An aspartate on the face of a helix, with tyrosines close by, is the landmark of this site on the addiction module toxin RelE from Methylobacteriaceae. Its partner here is a helical minibinder of 88 residues. All the structures and binding effects that follow come from prediction, and none has been measured.

The target sequence is: MRIYATSAFARLAGKEGVSDADLIDAVERAERGQIDGPIGKLLIKQRIARPAQGRARGFRAILAHKVGEVVVFLYLFPKSARANLTGPERAAYQDYAETLTRHTEADFARLVAERGWRQIG

The starting binder is: DPMEELAEFIRLAKEVYEYYDDDEEDFNLGAIFYEFAEVGGVEGLLESLARNYEILREALEYYLREVVGFSEESARRILDFIESEARR

Computed backbone of the complex, before any changes:
């Protein structure tokens, strides 16, 4: 299972202090069927849990999940500003995820090398 | 050239997202579109916009006019192009 974050997600995660370990934990839970909810065939909403430290809080993210052997983090909701994608956003992300199903390992490596994507784990 | 206008829209959407549109009330569509174009190309993005035209039209018109700042004429040309692709 290869885990990637888009450039937009990586920027948001950095801004909010979300670690790679938090992301890996979210994917491992999703692999066990523990998700916040499906959004479509390839999209899930997933909670990114953080260890309790006083008042630690989780985040929610949109993932392209089960794209072959790949998971891609697409969007991180900022702290409780909203809980869901709009209809237009969901439609666009669904086609985005479908497009990713046709990408090879070399394509993902190029996105990491050239387009600000990150590989996690 | 409609494809060049769409490519210009994508470039401007990236600029708006990165420098001017930090407001959480605005659409995330700009980030989606420019990243999608990097993954699937402008042609792949056009196919998606065309497929979802009914759902996207009002949000896209708002984004073109009010966020990116296209004129009514320029926004209509882009929307008409996408709609014509939806009918193919």
């Amino acid at each position: 299972m290869r885990i990637y974050a888009t450039s937009a997600f990586a920027r948001l995660a950095g801004k909010e202090g979300v670690s790679d370990a938090d992301l890996i934990d979210a994917v491992e839970r999703a692999e066990r069927g523990q998700i916040d909810g499906p959004i479509g065939k390839l999209l899930i909403k997933q909670r990114i849990a953080r260890p309790a430290q006083g008042r630690a809080r989780g985040f929610r993210a949109i993932l392209a999940h089960k794209v072959g052997e790949v998971v891609v983090f697409l969007y991180l909701f900022p702290k409780s500003a909203r809980a869901n994608l709009t209809g237009p956003e969901r439609a666009a992300y669904q086609d985005y995820a479908e497009t990713l199903t046709r990408h090879t390992e070399a394509d993902f490596a190029r996105l990491v090398a050239e387009r600000g994507w990150r590989q996690i784990g | 050239d409609p494809m060049e206008e769409l490519a210009e829209f994508i470039r401007l959407a990236k600029e708006v997202y990165e420098y001017y549109d930090d407001d959480e009330e605005d659409f995330n569509l700009g980030a989606i579109f420019y990243e999608f174009a990097e993954v699937g190309g402008v042609e792949g993005l056009l196919e998606s916009l065309a497929r979802n035209y009914e759902i996207l039209r009002e949000a896209l018109e708002y984004y073109l006019r009010e966020v990116v700042g296209f004129s009514e004429e320029s926004a209509r040309r882009i929307l008409d192009f996408i709609e014509s692709e939806a009918r193919r």

That aspartate is the target's D95, and it meets S48, R51 and N52 from the binder's third helix. The binder's second helix lies along the target from P88 to H103. Each mutant is made from the best design so far and compared with it, and every swap is a change to the binder.

We begin in the second helix with I32->V, V39->E and G40->A. I32 packs against the target's E89, A92 and Y93, V39 sits among its Y96, L100, H103 and W117, and G40 grazes its T99. Together these swaps are predicted to worsen binding greatly. No reliable pose emerges, so we cannot read new contacts. A charge in the largely nonpolar pocket around V39 is a plausible cause, though the swaps are not separated.

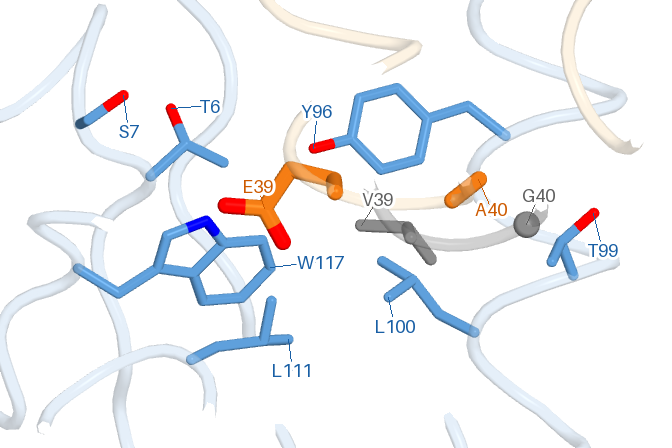
V39->E and G40->A near the target's Y96, T99 and W117, laid onto the earlier pose, with old side chains gray, new ones orange and target residues blue. In every panel, a dashed line is a polar contact in that particular model; some don't hold up in repeat predictions, and the text doesn't count them.

Now take F36->G with V39->T. The F36 ring rests on the target's D95, Y96 and T99, beside the pocket that V39 fills. Relative to the best design so far, this is a far poorer binder in the prediction, and its placement is uncertain. Glycine removes the ring and tends to loosen a helix, while threonine puts a hydroxyl where valine has a methyl. Either could undermine the packing.

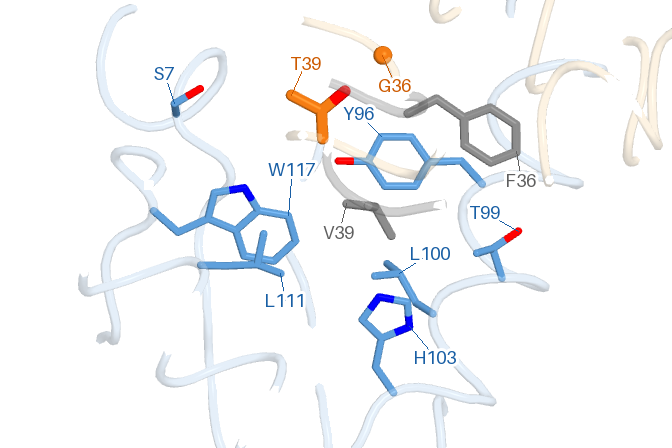
V39->T and F36->G, laid onto the earlier pose, with the target's Y96, T99, L100 and W117.

At the other end of the interface we have N28->Q, I55->V and L56->R. N28 lies against the target's Y75 and E89, while I55 and L56 cover its P88. With these swaps, computed binding is sharply diminished, and the complex is poorly defined. A proline ring offers a nonpolar surface, so shortening one partner and charging another may spoil its cover.

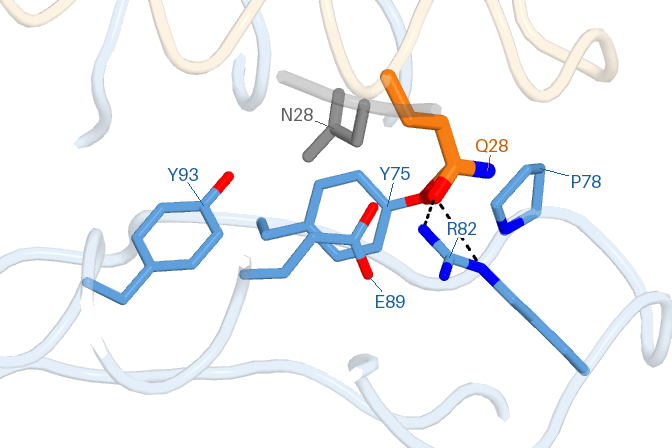
N28->Q beside the target's Y75, R82 and E89.

The next mutant pairs L29->H with I32->N. L29 touches the target's P88 and E89, and I32 continues that surface to A92 and Y93. The mutant is expected to bind much less tightly and has no dependable pose. Both swaps put polar groups in place of hydrocarbon, and burying such groups is costly unless they find hydrogen-bond partners.

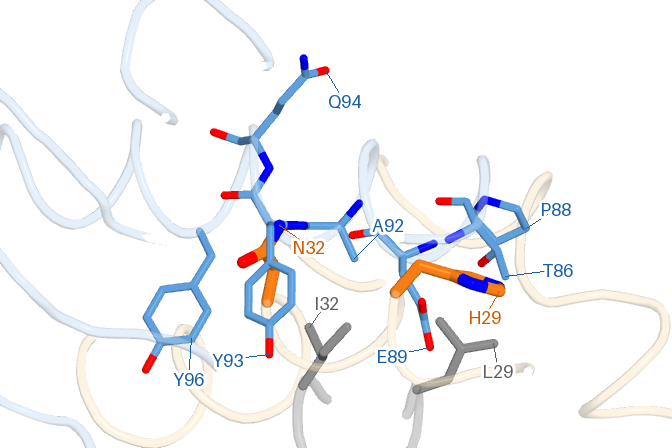
I32->N and L29->H, laid onto the earlier pose, near the target's P88, E89, A92 and Y93.

Consider I32->M with S48->V. I32 meets the target's A92 and Y93, and S48 hydrogen-bonds to its D95. This pair is predicted to worsen binding severely, leaving the docking unresolved. Methionine is nonpolar but lacks isoleucine's branched shape, and valine has no hydroxyl to offer the aspartate. We cannot tell which matters more.

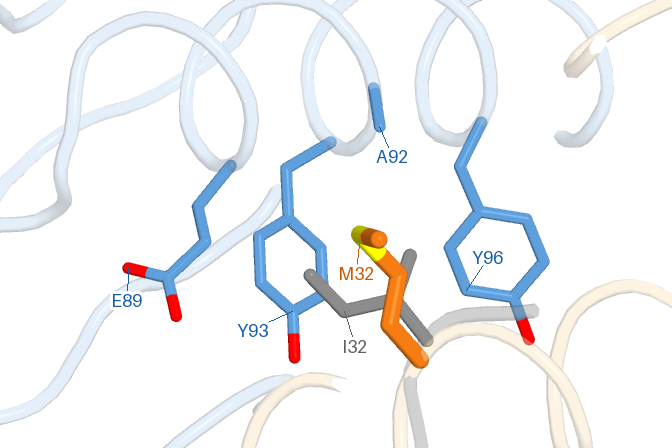
I32->M facing the target's E89, A92, Y93 and Y96.

S48->V returns, now with R51->Y. Both old residues engage the target's D95, serine through a hydrogen bond and arginine through a salt bridge. Against the best design so far, the modelled result is a much poorer binder with no trustworthy placement. A carboxylate at an interface generally needs donors or positive charge nearby, and this mutant probably leaves it underserved.

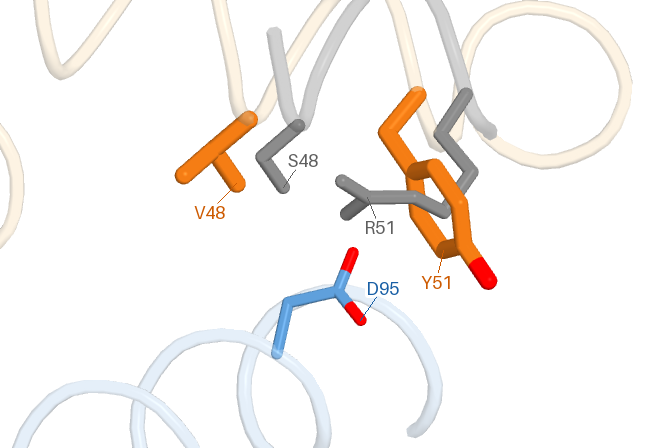
S48->V and R51->Y around the target's D95.

Next come F27->L, N28->S and I55->A. F27 only brushes the target's E89, N28 contacts its Y75 and E89, and I55 leans on its P88. In their presence, predicted binding falls steeply and no clear complex forms. All three side chains shrink, so lost packing is a reasonable guess.

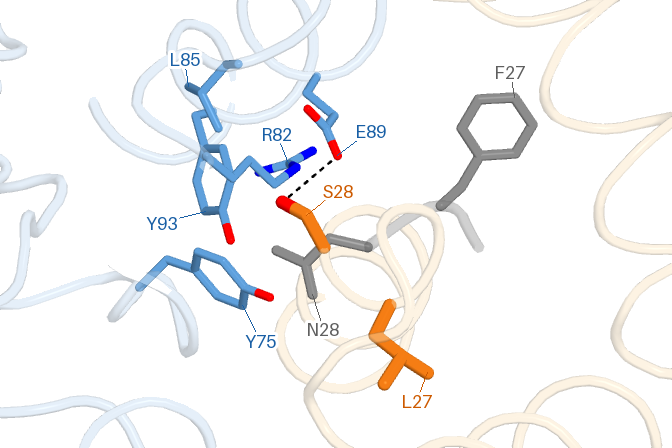
N28->S and F27->L near the target's Y75, L85 and E89.

L29->V and F36->Y are chemically conservative swaps. L29 lies on the target's P88 and E89, and F36 on its D95, Y96 and T99. The mutant is predicted to bind far less tightly, with its position left in doubt. Valine has less reach than leucine and suits helices less well, while tyrosine's hydroxyl needs room and a partner. Staying within a chemical family does not guarantee a fit.

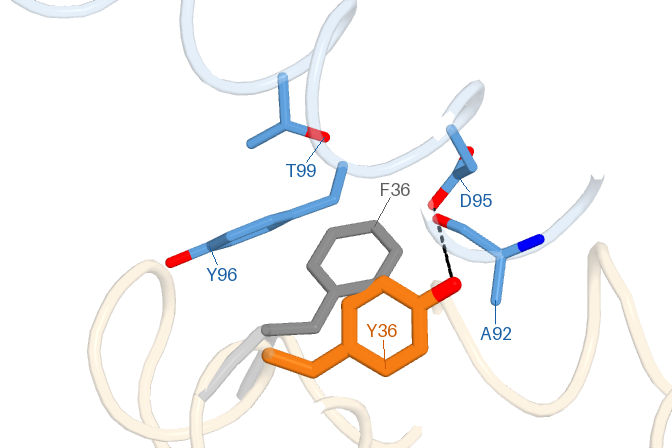
F36->Y against the target's A92, D95, Y96 and T99.

Turn to Y17->F and A31->V. Y17, in the binder's first helix, lightly touches the target's A8, R11 and L12, while A31 has no lasting contact. This pair is predicted to improve binding. F17 now packs against those same residues, V31 just reaches the target's A8 and Y75, and the binder's E18 gains a backbone hydrogen bond with the target's R11. Losing the hydroxyl may let the ring settle closer, though valine could also contribute. Both swaps are carried forward.

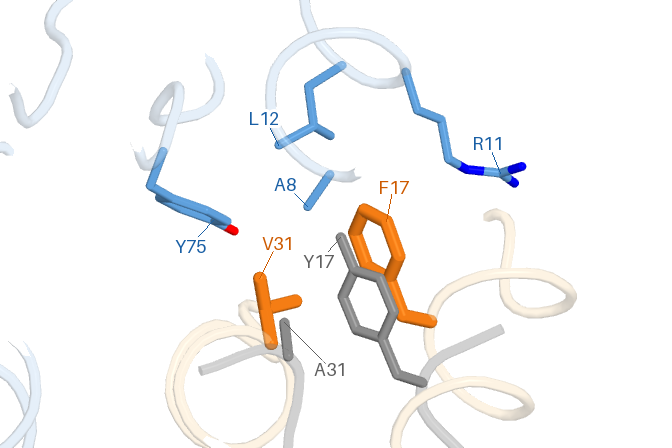
Y17->F and A31->V with the target's A8, R11, L12 and Y75.

On this new base we try F36->K, L64->M and E66->R. Only F36 touches the target, at D95, Y96 and T99. Relative to the best design so far, the mutant is a poorer binder by prediction. K36 forms a salt bridge with the target's D95 and still packs on its Y96, while M64 and R66 stay clear. Nearby, the binder's I32, E35 and E38 lose contacts, although E18 and I55 gain some. The salt bridge may not repay the loss of a broad ring.

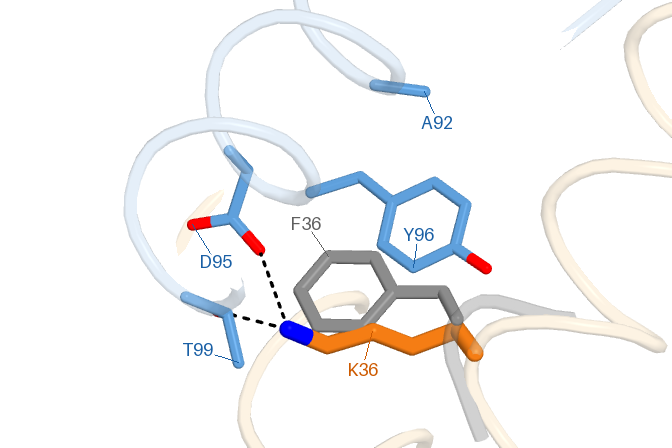
F36->K beside the target's D95, Y96 and T99.

Now F17->Y is combined with S48->D. F17 packs on the target's A8, R11 and L12, and S48 hydrogen-bonds to its D95. With these swaps, modelled binding is greatly diminished and the pose becomes unreliable. The starting binder holds a pose with Y17, so suspicion falls mainly on D48, which would bring one carboxylate up against another.

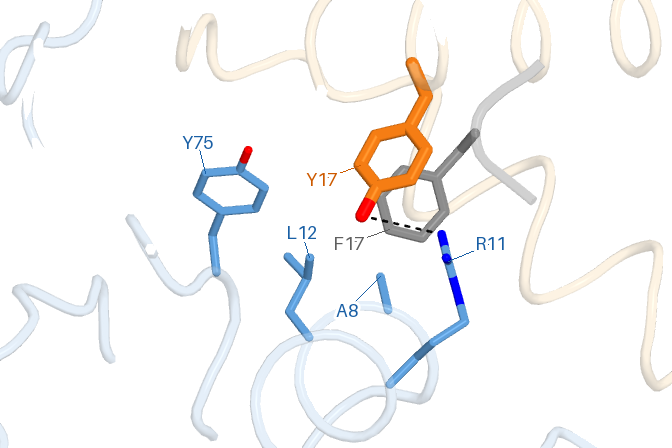
F17->Y near the target's A8, R11 and L12.

E18->D and E35->Q follow. E18 makes a backbone hydrogen bond with the target's R11, while E35 hydrogen-bonds to its T6, S7 and the A8 backbone and packs on Y96. The mutant is expected to bind about as tightly as the best design so far. D18 keeps the R11 bond. Q35 keeps T6 and trades the S7 and A8 bonds for ones to the target's Y93 and L74 backbone. An amide can donate as well as accept, which may allow this roughly even exchange. Neither swap is kept.

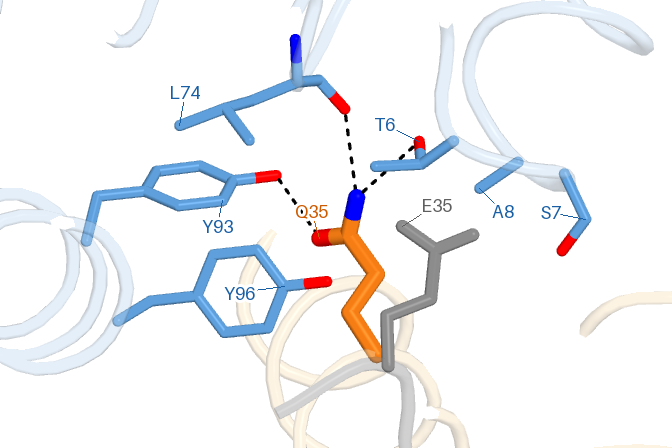
E35->Q among the target's T6, S7, A8, L74 and Y93.

Consider F17->D with V39->E. F17 covers the target's A8, R11 and L12, and V39 now packs among its Y96, L100, L111 and W117. These swaps are computed to worsen binding drastically, and no convincing complex results. Each puts a charge into a largely nonpolar contact. Both mutants containing E39 fare badly, which is suggestive, but neither tests it alone.

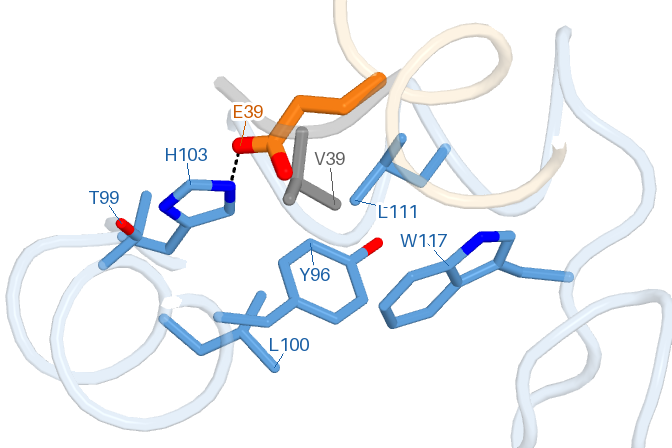
V39->E among the target's Y96, L100, L111 and W117.

The next pair is D26->E and F33->N. D26 forms a salt bridge with the target's R82 while lying near the like charge of its E89, and F33 scarcely reaches its A92. Compared with the best design so far, this is predicted to be a far poorer binder, without a settled pose. The longer acid may upset the local charge balance, or F33 may support the binder's own fold. The contacts cannot decide.

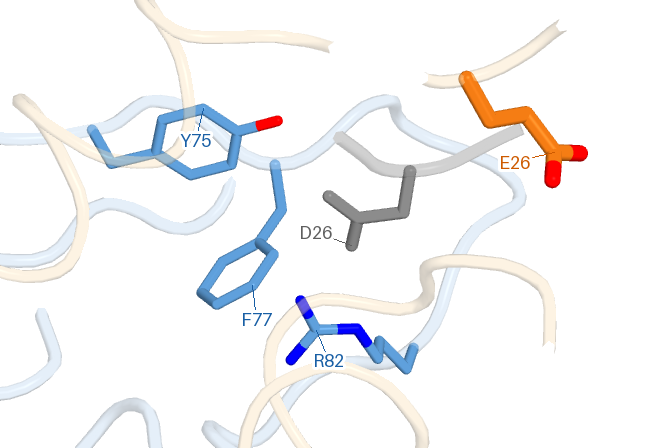
D26->E, laid onto the earlier pose, near the target's Y75, F77 and R82.

F36->K appears again, with E47->K and Y53->F. F36 lies across the target's D95, Y96 and T99, and the other two make no steady contact. In this mutant, predicted binding is diminished. K36 again pairs with the target's D95 and packs on its Y96, this time also hydrogen-bonding to T99. K47 and F53 remain out of contact, and the binder's V39 loses its packing on the target's L100. A similar result with different companions points toward lysine being an inferior substitute for the ring.

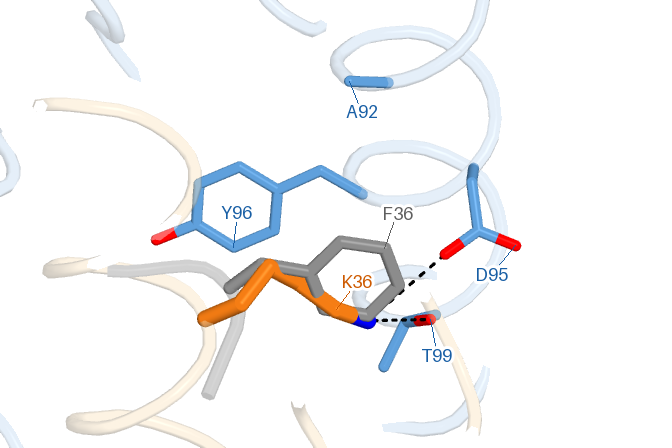
F36->K with the target's A92, D95, Y96 and T99.

Take I32->D with E35->S. I32 packs on the target's E89, A92 and Y93, and E35 reaches its T6, S7 and A8. The mutant is modelled as binding much less tightly, with no credible docking. Aspartate would face the negative E89 from a nonpolar seat, and serine is probably too short to make the bonds that glutamate or glutamine can.

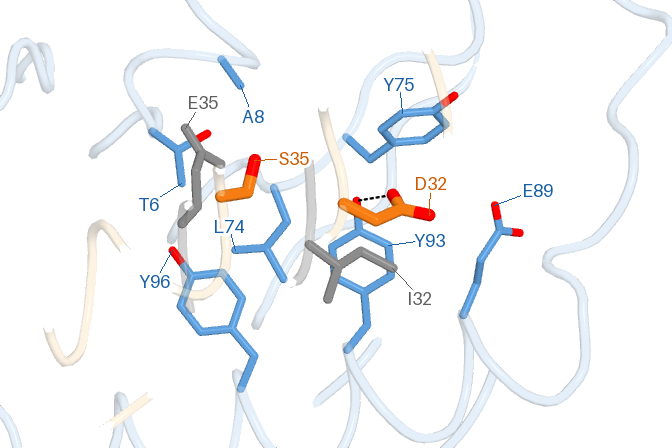
E35->S and I32->D near the target's T6, A8, E89 and Y93.

Then consider E38->Q and N52->D. E38 rests against the target's R115, while N52 packs on its A91 and hydrogen-bonds to its D95. The pair is predicted to worsen binding markedly, and the binder cannot be placed with confidence. Shapes hardly change, so charge is the likely issue: D52 replaces a donor with an acid beside D95, and Q38 gives up a negative charge beside an arginine.

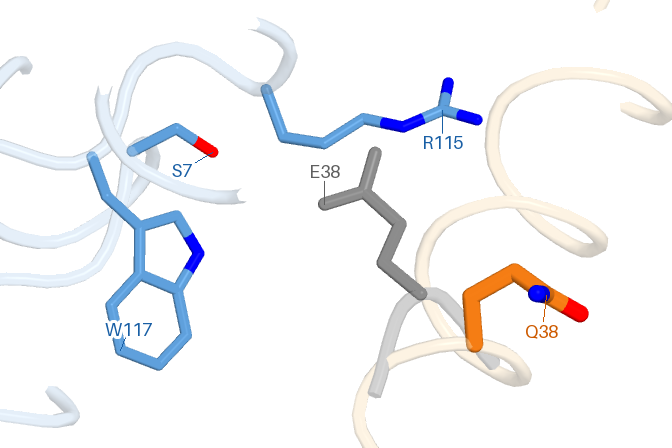
E38->Q, laid onto the earlier pose, near the target's S7, R115 and W117.

Y62->R, E66->R and F70->M lie in the third helix and the loop after it, where none of the old residues holds a target contact. Relative to the best design so far, they make a better binder in the prediction. The new side chains make no steady contact either, and the binder's F17 loses its packing on the target's L12. The contacts do not explain the gain, though a change in overall charge or fold might. All three are carried forward.

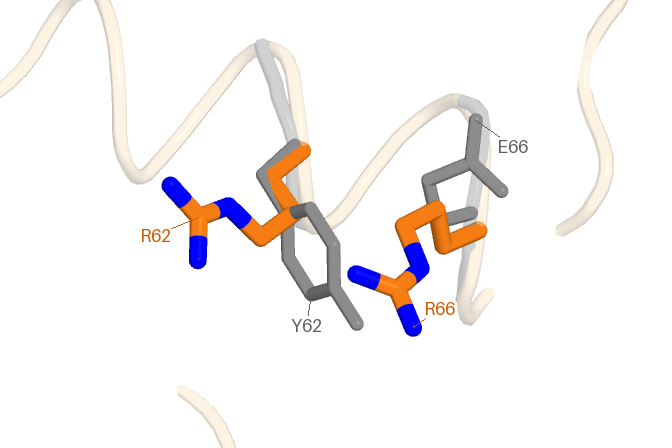
Y62->R and E66->R, with no target residue close enough to draw.

We now try E24->D, in a binder loop, with E47->K in the third helix. Neither old residue steadily touches the target. In their presence, computed binding is enhanced. D24 and K47 also stay out of contact, but the binder's neighboring D23 now hydrogen-bonds to the target's Y75 and forms a salt bridge with its R82, while E35 loses packing on the target's A8. The shorter side chain may reposition the loop, although K47 could share the credit. Both are kept.

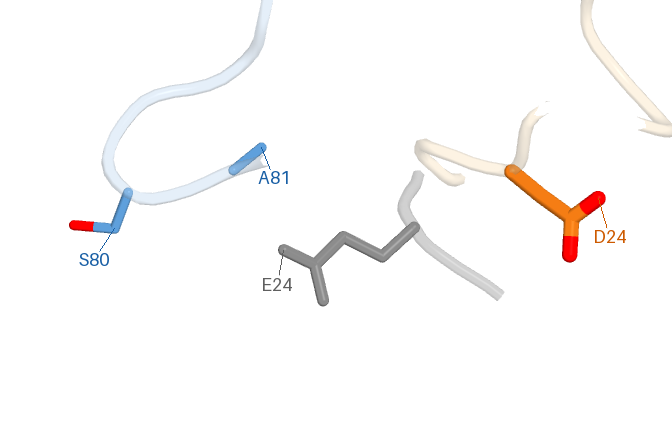
E24->D near the target's S80 and A81.

This last mutant is the best design overall, predicted to bind far better than the start and with a well-defined interface. It carries Y17->F, E24->D, A31->V, E47->K, Y62->R, E66->R and F70->M.

Its sequence is: DPMEELAEFIRLAKEVFEYYDDDDEDFNLGVIFYEFAEVGGVEGLLKSLARNYEILREALERYLRRVVGMSEESARRILDFIESEARR

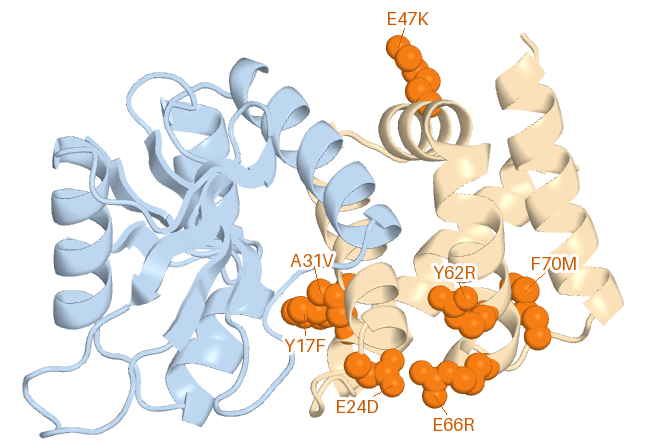
The final complex, with the target pale blue, the binder pale orange and side chains that differ from the start as orange spheres.

What does this target want? Since the swaps come in groups, individual preferences remain inferences. The predictions favor a nonpolar stripe on the binder: L29, I55 and L56 over the target's P88, I32 against its A92 and Y93, F36 on its Y96, and V39 in the pocket by its L100 and W117. They disfavor shrinking these side chains or making them polar, and even close substitutes accompany large losses.

Around the target's D95, the predictions favor the donors and positive charge of the binder's S48, R51 and N52, and argue against adding acids. Binder position 35 appears to need a long polar side chain, glutamate or glutamine, near the target's T6. The favored design also sets N28 by the target's Y75 and E89, and the acids E38 and D23 by its R115 and R82. The predicted gains all come from leaving the central contacts intact and adjusting their surroundings, with nonpolar F17 and V31 near the target's A8 and further changes outside the contact surface.